# A nanobody against a RinA family phage regulator

The nanobody covers a largely helical surface of its target, a phage transcriptional regulator of the RinA family. One stretch of that surface offers acidic and polar side chains, while another mixes lysines with tyrosines and other hydrophobic residues. The structures are models, so every effect on binding described here is a prediction.

Target sequence: MNKNVFVAAFEKKLYCYPNTQESLQKINDRLEFIETELLSIGSSNPTSYNNNTGSDFNVVENKRLNLISEQIALSQQLKKVEYEYMEIKKGLSYLNKEEYEIIEMRYFKRWSIEKIENNKYISKSSIYREIEKALIKIIERLRGNIN

Starting nanobody: QVQLVESGGGLVQAGDSLRLSCAASGRTISRYSMAWFRQAPGKEREFVAAIDRSDGSTYYADSVRGRFTISKDNAKNTVNLRMNSLKSEDTAIYYCAADRGSSEDVLRVDYLLDYWGQGTQVTVSS

Residues are numbered sequentially along each chain, without an antibody scheme. All substitutions are in the binder, and each mutant is built from and compared with the reference, the best design so far.

## CDR3 against the helices

We begin with arginine 100 to tryptophan and serine 103 to aspartate. The arginine forms a salt bridge with target Glu82, and the serine grazes target Lys90. This form of the binder is predicted to grip more tightly and becomes the reference.

Trp100 lies against the target's Leu24, Gln25, Asn28 and Tyr85, Asp103 pairs with Lys90, and CDR1 gains contacts with target Asn28 and Glu32. Burying a broad ring and matching a positive charge could both contribute.

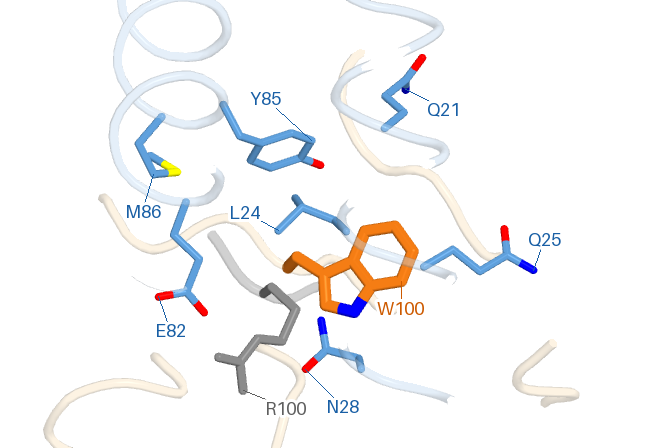
Arginine 100 to tryptophan near target Leu24, Gln25, Asn28, Glu82 and Tyr85, with the old side chain gray, the new one orange and target residues blue. Throughout, dashed lines are the polar contacts of just the one model drawn; the text counts only contacts that most of the models share.

Aspartate 105 to threonine and valine 106 to tryptophan alter a salt bridge to target Lys90 and a contact with target Lys89. Together they are expected to lower affinity. The tryptophan spreads across the target's Met86, Lys89, Lys90 and Ser93, but the threonine makes only glancing contact, and binder Asp103 no longer nestles against Lys90. The extra bulk apparently fails to repay the lost charge pair.

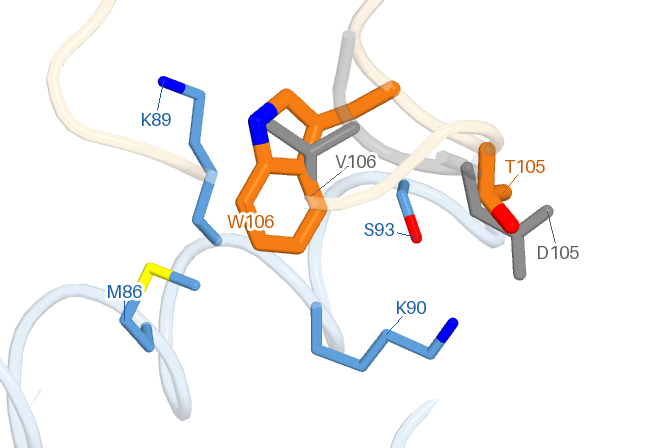
Valine 106 to tryptophan and aspartate 105 to threonine, beside target Met86, Lys89, Lys90 and Ser93.

## CDR1, CDR2 and the acidic patch

Arginine 27 to glutamine and arginine 53 to lysine replace the partners of target Asp29 and Glu82, respectively. Compared with the reference, the mutant shows essentially no change in predicted affinity, and the reference stays. Gln27 hydrogen-bonds to Asp29, Lys53 keeps the salt bridge, and binder Arg31 gains one with target Glu32, so the polar network seems able to adjust.

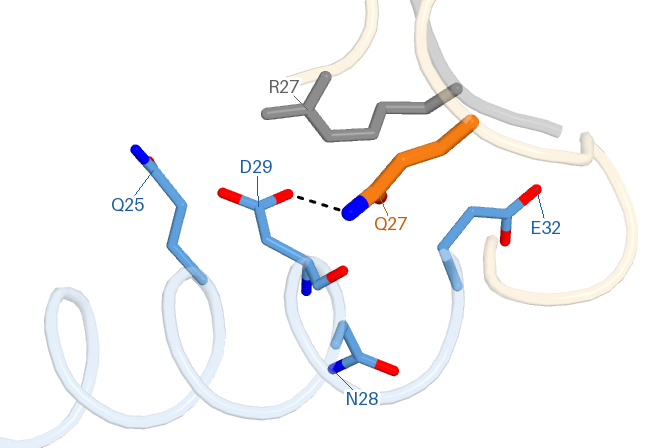
Arginine 27 to glutamine, near target Asp29 and Glu32.

Next come arginine 31 to asparagine and arginine 53 to valine. Arg31 hydrogen-bonds to target Asn28, touches Leu31 and pairs with Glu35, while Arg53 meets target Glu82. Introducing both sharply lowers predicted affinity. The mutant has no reliably modeled position on the target, so its contacts cannot be read. Removing two positive charges from an acidic surface is a plausible cause.

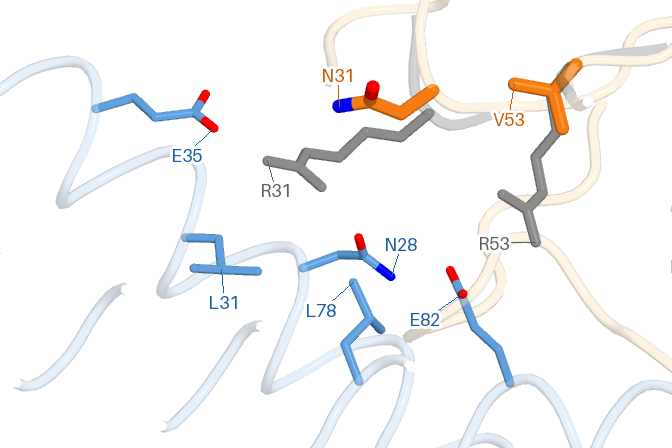
Arginine 31 to asparagine and arginine 53 to valine, overlaid on the reference pose near target Asn28, Leu31, Glu35 and Glu82.

Arginine 53 to serine is paired with glycine 101 to alanine. The arginine is again the partner of target Glu82, and the glycine skims target Tyr85 and Met86. This form is predicted to grip about as tightly and is not retained. Ser53 has no lasting contact, while Ala101 rests on Met86. The Glu82 bridge looks dispensable, which shifts suspicion for the preceding loss toward position 31, although the alanine could be compensating.

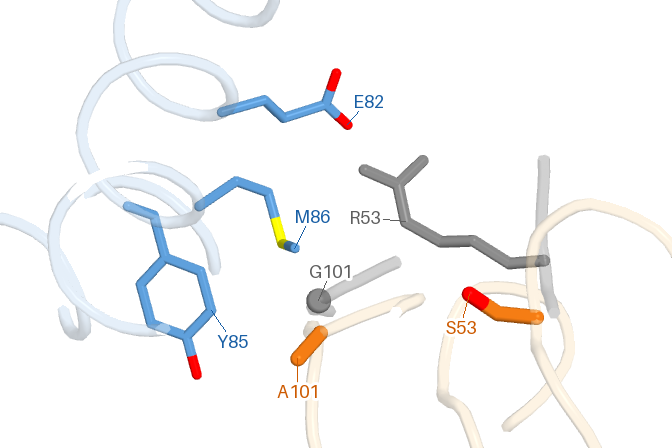
Glycine 101 to alanine and arginine 53 to serine, with target Glu82, Tyr85 and Met86.

## Around Lys89, Lys90 and Tyr100 of the target

Aspartate 103 to arginine reverses a charge paired with target Lys90, and leucine 113 to isoleucine changes a marginal contact with target Lys89. The pair is expected to leave affinity roughly intact, and the reference stands. Arg103 lies along Met86 and Lys90 of the target despite the like charge, binder Asp105 loses its salt bridge, and Ile113 makes no consistent contact. The long arginine's packing may offset the poorer electrostatics.

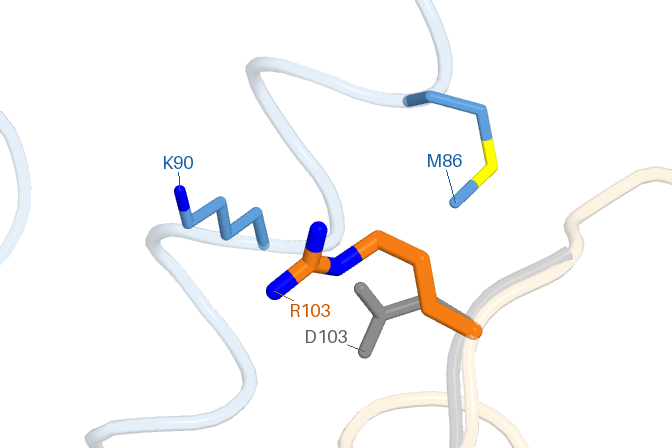
Aspartate 103 to arginine, beside target Met86 and Lys90.

Aspartate 103 to isoleucine removes the same Lys90 partner, now with tyrosine 111 to asparagine. The tyrosine lies against target Lys97 and Tyr100 and hydrogen-bonds to the Leu95 backbone. Relative to the reference, this mutant shows a large predicted loss of affinity, and no dependable pose emerges. Since position 103 tolerates arginine, the missing ring is the likelier cause, though isoleucine is not tested alone.

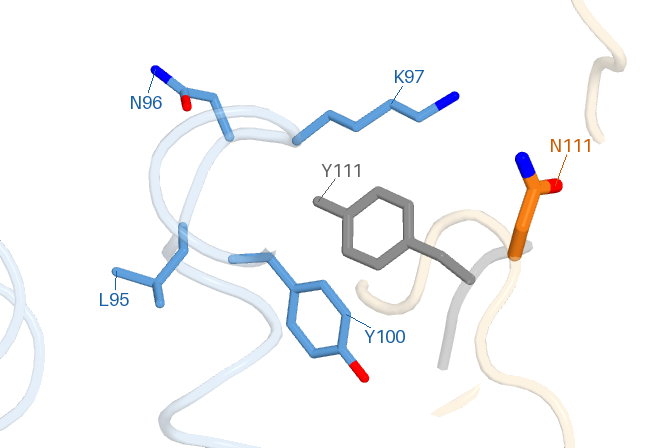
Tyrosine 111 to asparagine, overlaid on the reference pose beside target Leu95, Lys97 and Tyr100.

Arginine 53 to histidine again alters the partner of target Glu82, while aspartate 114 to glutamine replaces a residue bonded to the target's Gln21, Tyr85 and Lys89. Introducing them keeps predicted affinity about level, so neither is adopted. His53 finds no stable partner, and Gln114 only brushes Gln21 and Tyr85. Binder Asp99 also pairs with Lys89 and may cover the loss.

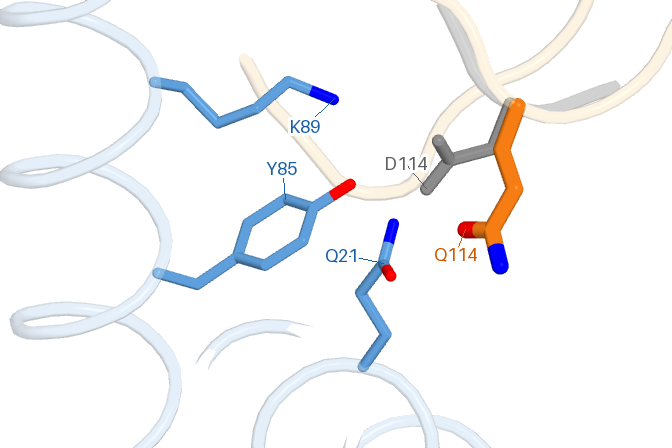
Aspartate 114 to glutamine, near target Gln21, Tyr85 and Lys89.

## The surface around target Tyr85

Tryptophan 100 to phenylalanine changes the ring against the target's Leu24, Gln25, Asn28 and Tyr85, and leucine 113 to asparagine changes the light contact with target Lys89. This form is modeled to grip about as tightly, leaving the reference in place. Phe100 keeps the same partners, suggesting that a smaller aromatic suffices. Asn113 makes no persistent contact.

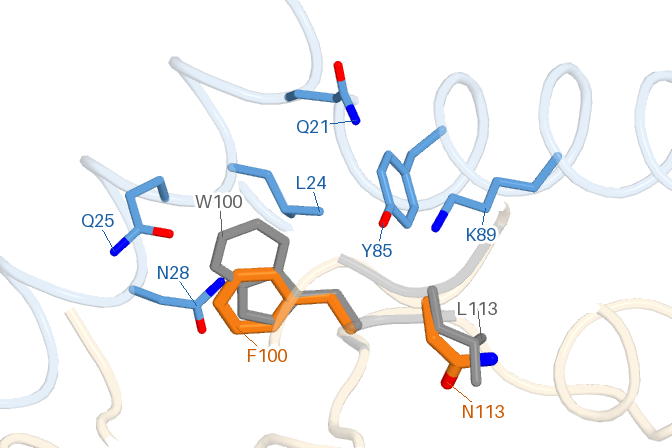
Tryptophan 100 to phenylalanine and leucine 113 to asparagine, with target Leu24, Gln25, Asn28, Tyr85 and Lys89.

Tryptophan 100 to aspartate replaces that same ring, and aspartate 103 to glutamine neutralizes a partner of target Lys90. These substitutions are expected to lower affinity. Asp100 touches only target Leu24, and CDR1 loses contacts. Gln103 still lies against target Met86 and Lys90 and hydrogen-bonds to the Met86 backbone, so the loss of aromatic cover at position 100 is the likelier explanation.

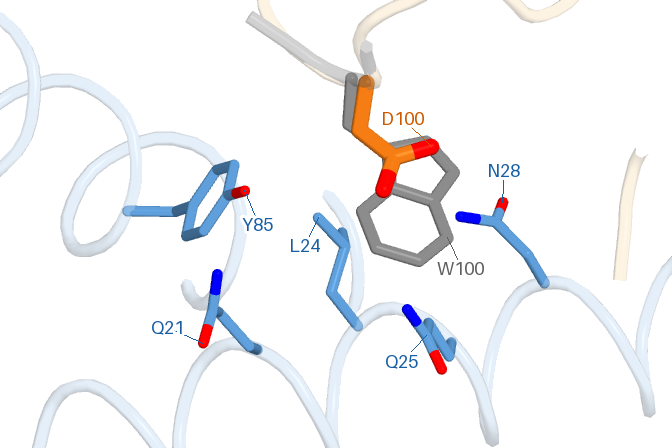
Tryptophan 100 to aspartate, near target Leu24, Gln25, Asn28 and Tyr85.

Aspartate 99 to glutamate lengthens a side chain bonded to target Tyr85 and Lys89, and glycine 101 to leucine enlarges a residue that skims target Tyr85 and Met86. Against the reference, the mutant shows a large loss of predicted affinity. Yet Glu99 keeps both bonds, and Leu101 touches Tyr85, Met86 and Lys89. The contacts do not explain this, though crowding is possible.

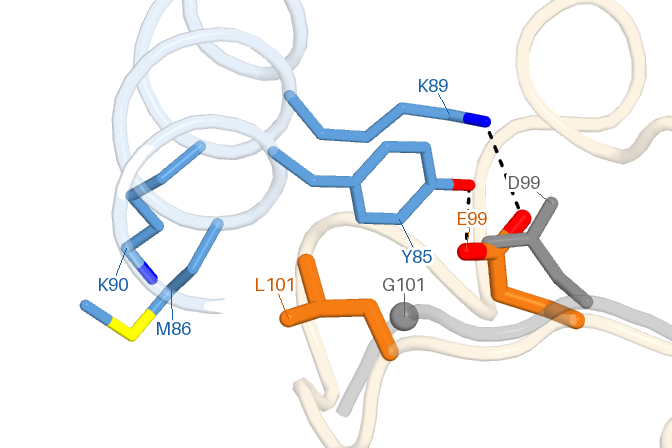
Aspartate 99 to glutamate and glycine 101 to leucine, with target Tyr85, Met86 and Lys89.

## Along the target from Met86 to Tyr100

Glycine 26 to proline changes a CDR1 residue that grazes target Glu32. It comes with leucine 112 to phenylalanine, where the leucine sits against the target's Leu92, Ser93 and Tyr100 and makes a backbone hydrogen bond to Lys89. Introducing the pair greatly lowers predicted affinity. Phe112 keeps all those partners and Pro26 has no regular contact, so the cause is unclear. Proline may strain CDR1, or the ring may fit poorly.

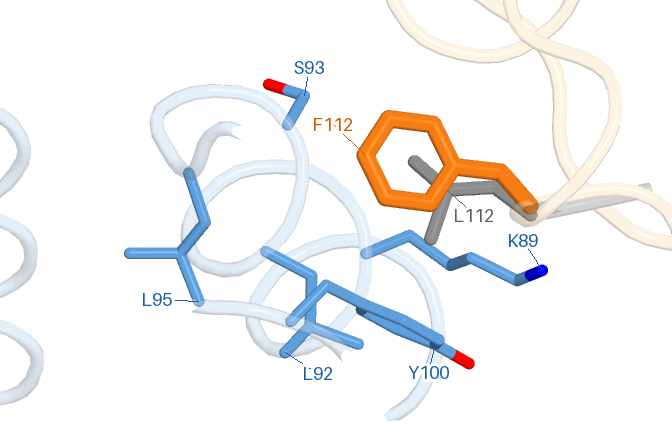
Leucine 112 to phenylalanine, among target Lys89, Leu92, Ser93 and Tyr100.

Glycine 101 to alanine returns, now with serine 102 to tyrosine. Both old residues only brush target Met86, the glycine also Tyr85. This form is predicted to grip more tightly and becomes the reference.

Ala101 contacts target Met86 and Lys89, and Tyr102 settles against Met86, whose flexible, nonpolar side chain suits an aromatic neighbor. Alanine brought no gain alongside Ser53, which points to the tyrosine or the combination without isolating either.

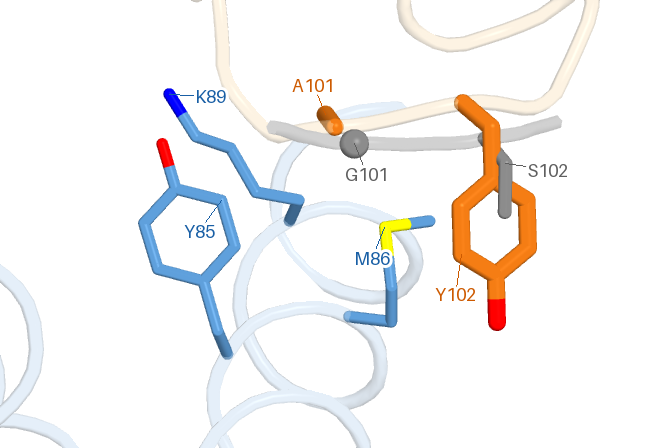
Glycine 101 to alanine and serine 102 to tyrosine, beside target Tyr85, Met86 and Lys89.

Aspartate 99 to leucine and aspartate 114 to tyrosine replace both acids that bond to target Lys89 and Tyr85, with Asp114 also reaching Gln21. They are expected to lower affinity severely, and the binder cannot be placed with confidence. Since glutamine was tolerated at 114, the problem may be losing both countercharges, adding bulk, or losing Asp99 itself.

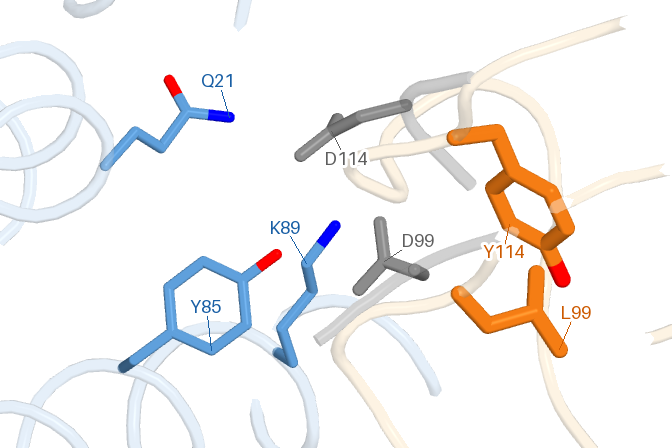
Aspartate 114 to tyrosine and aspartate 99 to leucine, overlaid on the reference pose near target Gln21, Tyr85 and Lys89.

Valine 106 to serine and tyrosine 111 to threonine shrink the residues lying against target Lys89 and Lys90, and against Leu95, Lys97 and Tyr100, respectively. Compared with the reference, this mutant shows a large predicted loss of affinity. Ser106 scarcely reaches the lysines, and Thr111 keeps only target Tyr100. Lost packing at either site could be responsible.

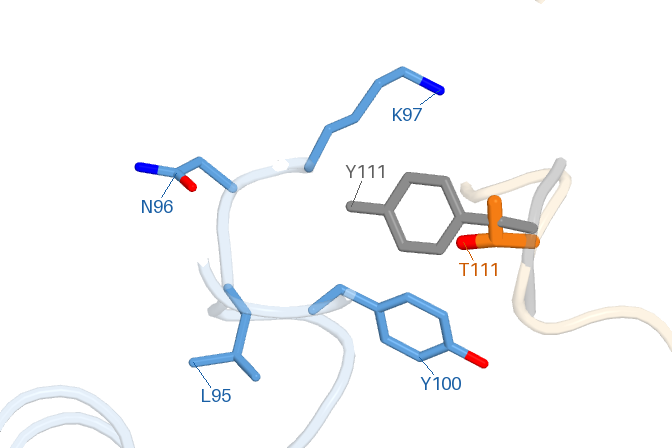
Tyrosine 111 to threonine, beside target Leu95, Lys97 and Tyr100.

## The interface as a whole

The best design carries Trp100, Ala101, Tyr102 and Asp103. It has a confidently modeled interface and is predicted to bind more tightly than the starting nanobody.

Final sequence: QVQLVESGGGLVQAGDSLRLSCAASGRTISRYSMAWFRQAPGKEREFVAAIDRSDGSTYYADSVRGRFTISKDNAKNTVNLRMNSLKSEDTAIYYCAADWAYDEDVLRVDYLLDYWGQGTQVTVSS

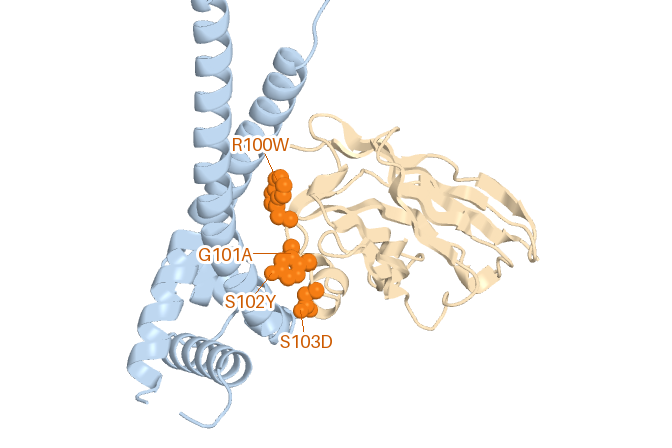
The final complex, with the target pale blue, the binder pale orange and side chains that differ from the start as orange spheres.

The predictions favor aromatic binder residues at position 100 over target Leu24 and Tyr85, at 102 against Met86, and at 111 against Lys97 and Tyr100. They favor a short acid at 99 for target Lys89, a small residue at 101, and keeping Arg31, Asp105, Val106 and Leu112. Binder positions 27, 53, 103, 113 and 114 appear more forgiving.

Because the substitutions come in pairs, these assignments remain inferences. The models argue against removing both acids from target Lys89, replacing the rings at binder 100 or 111 with small polar groups, and placing proline at 26. Added bulk at 101, 106 or 112 also accompanies predicted losses, even where contacts are kept or gained.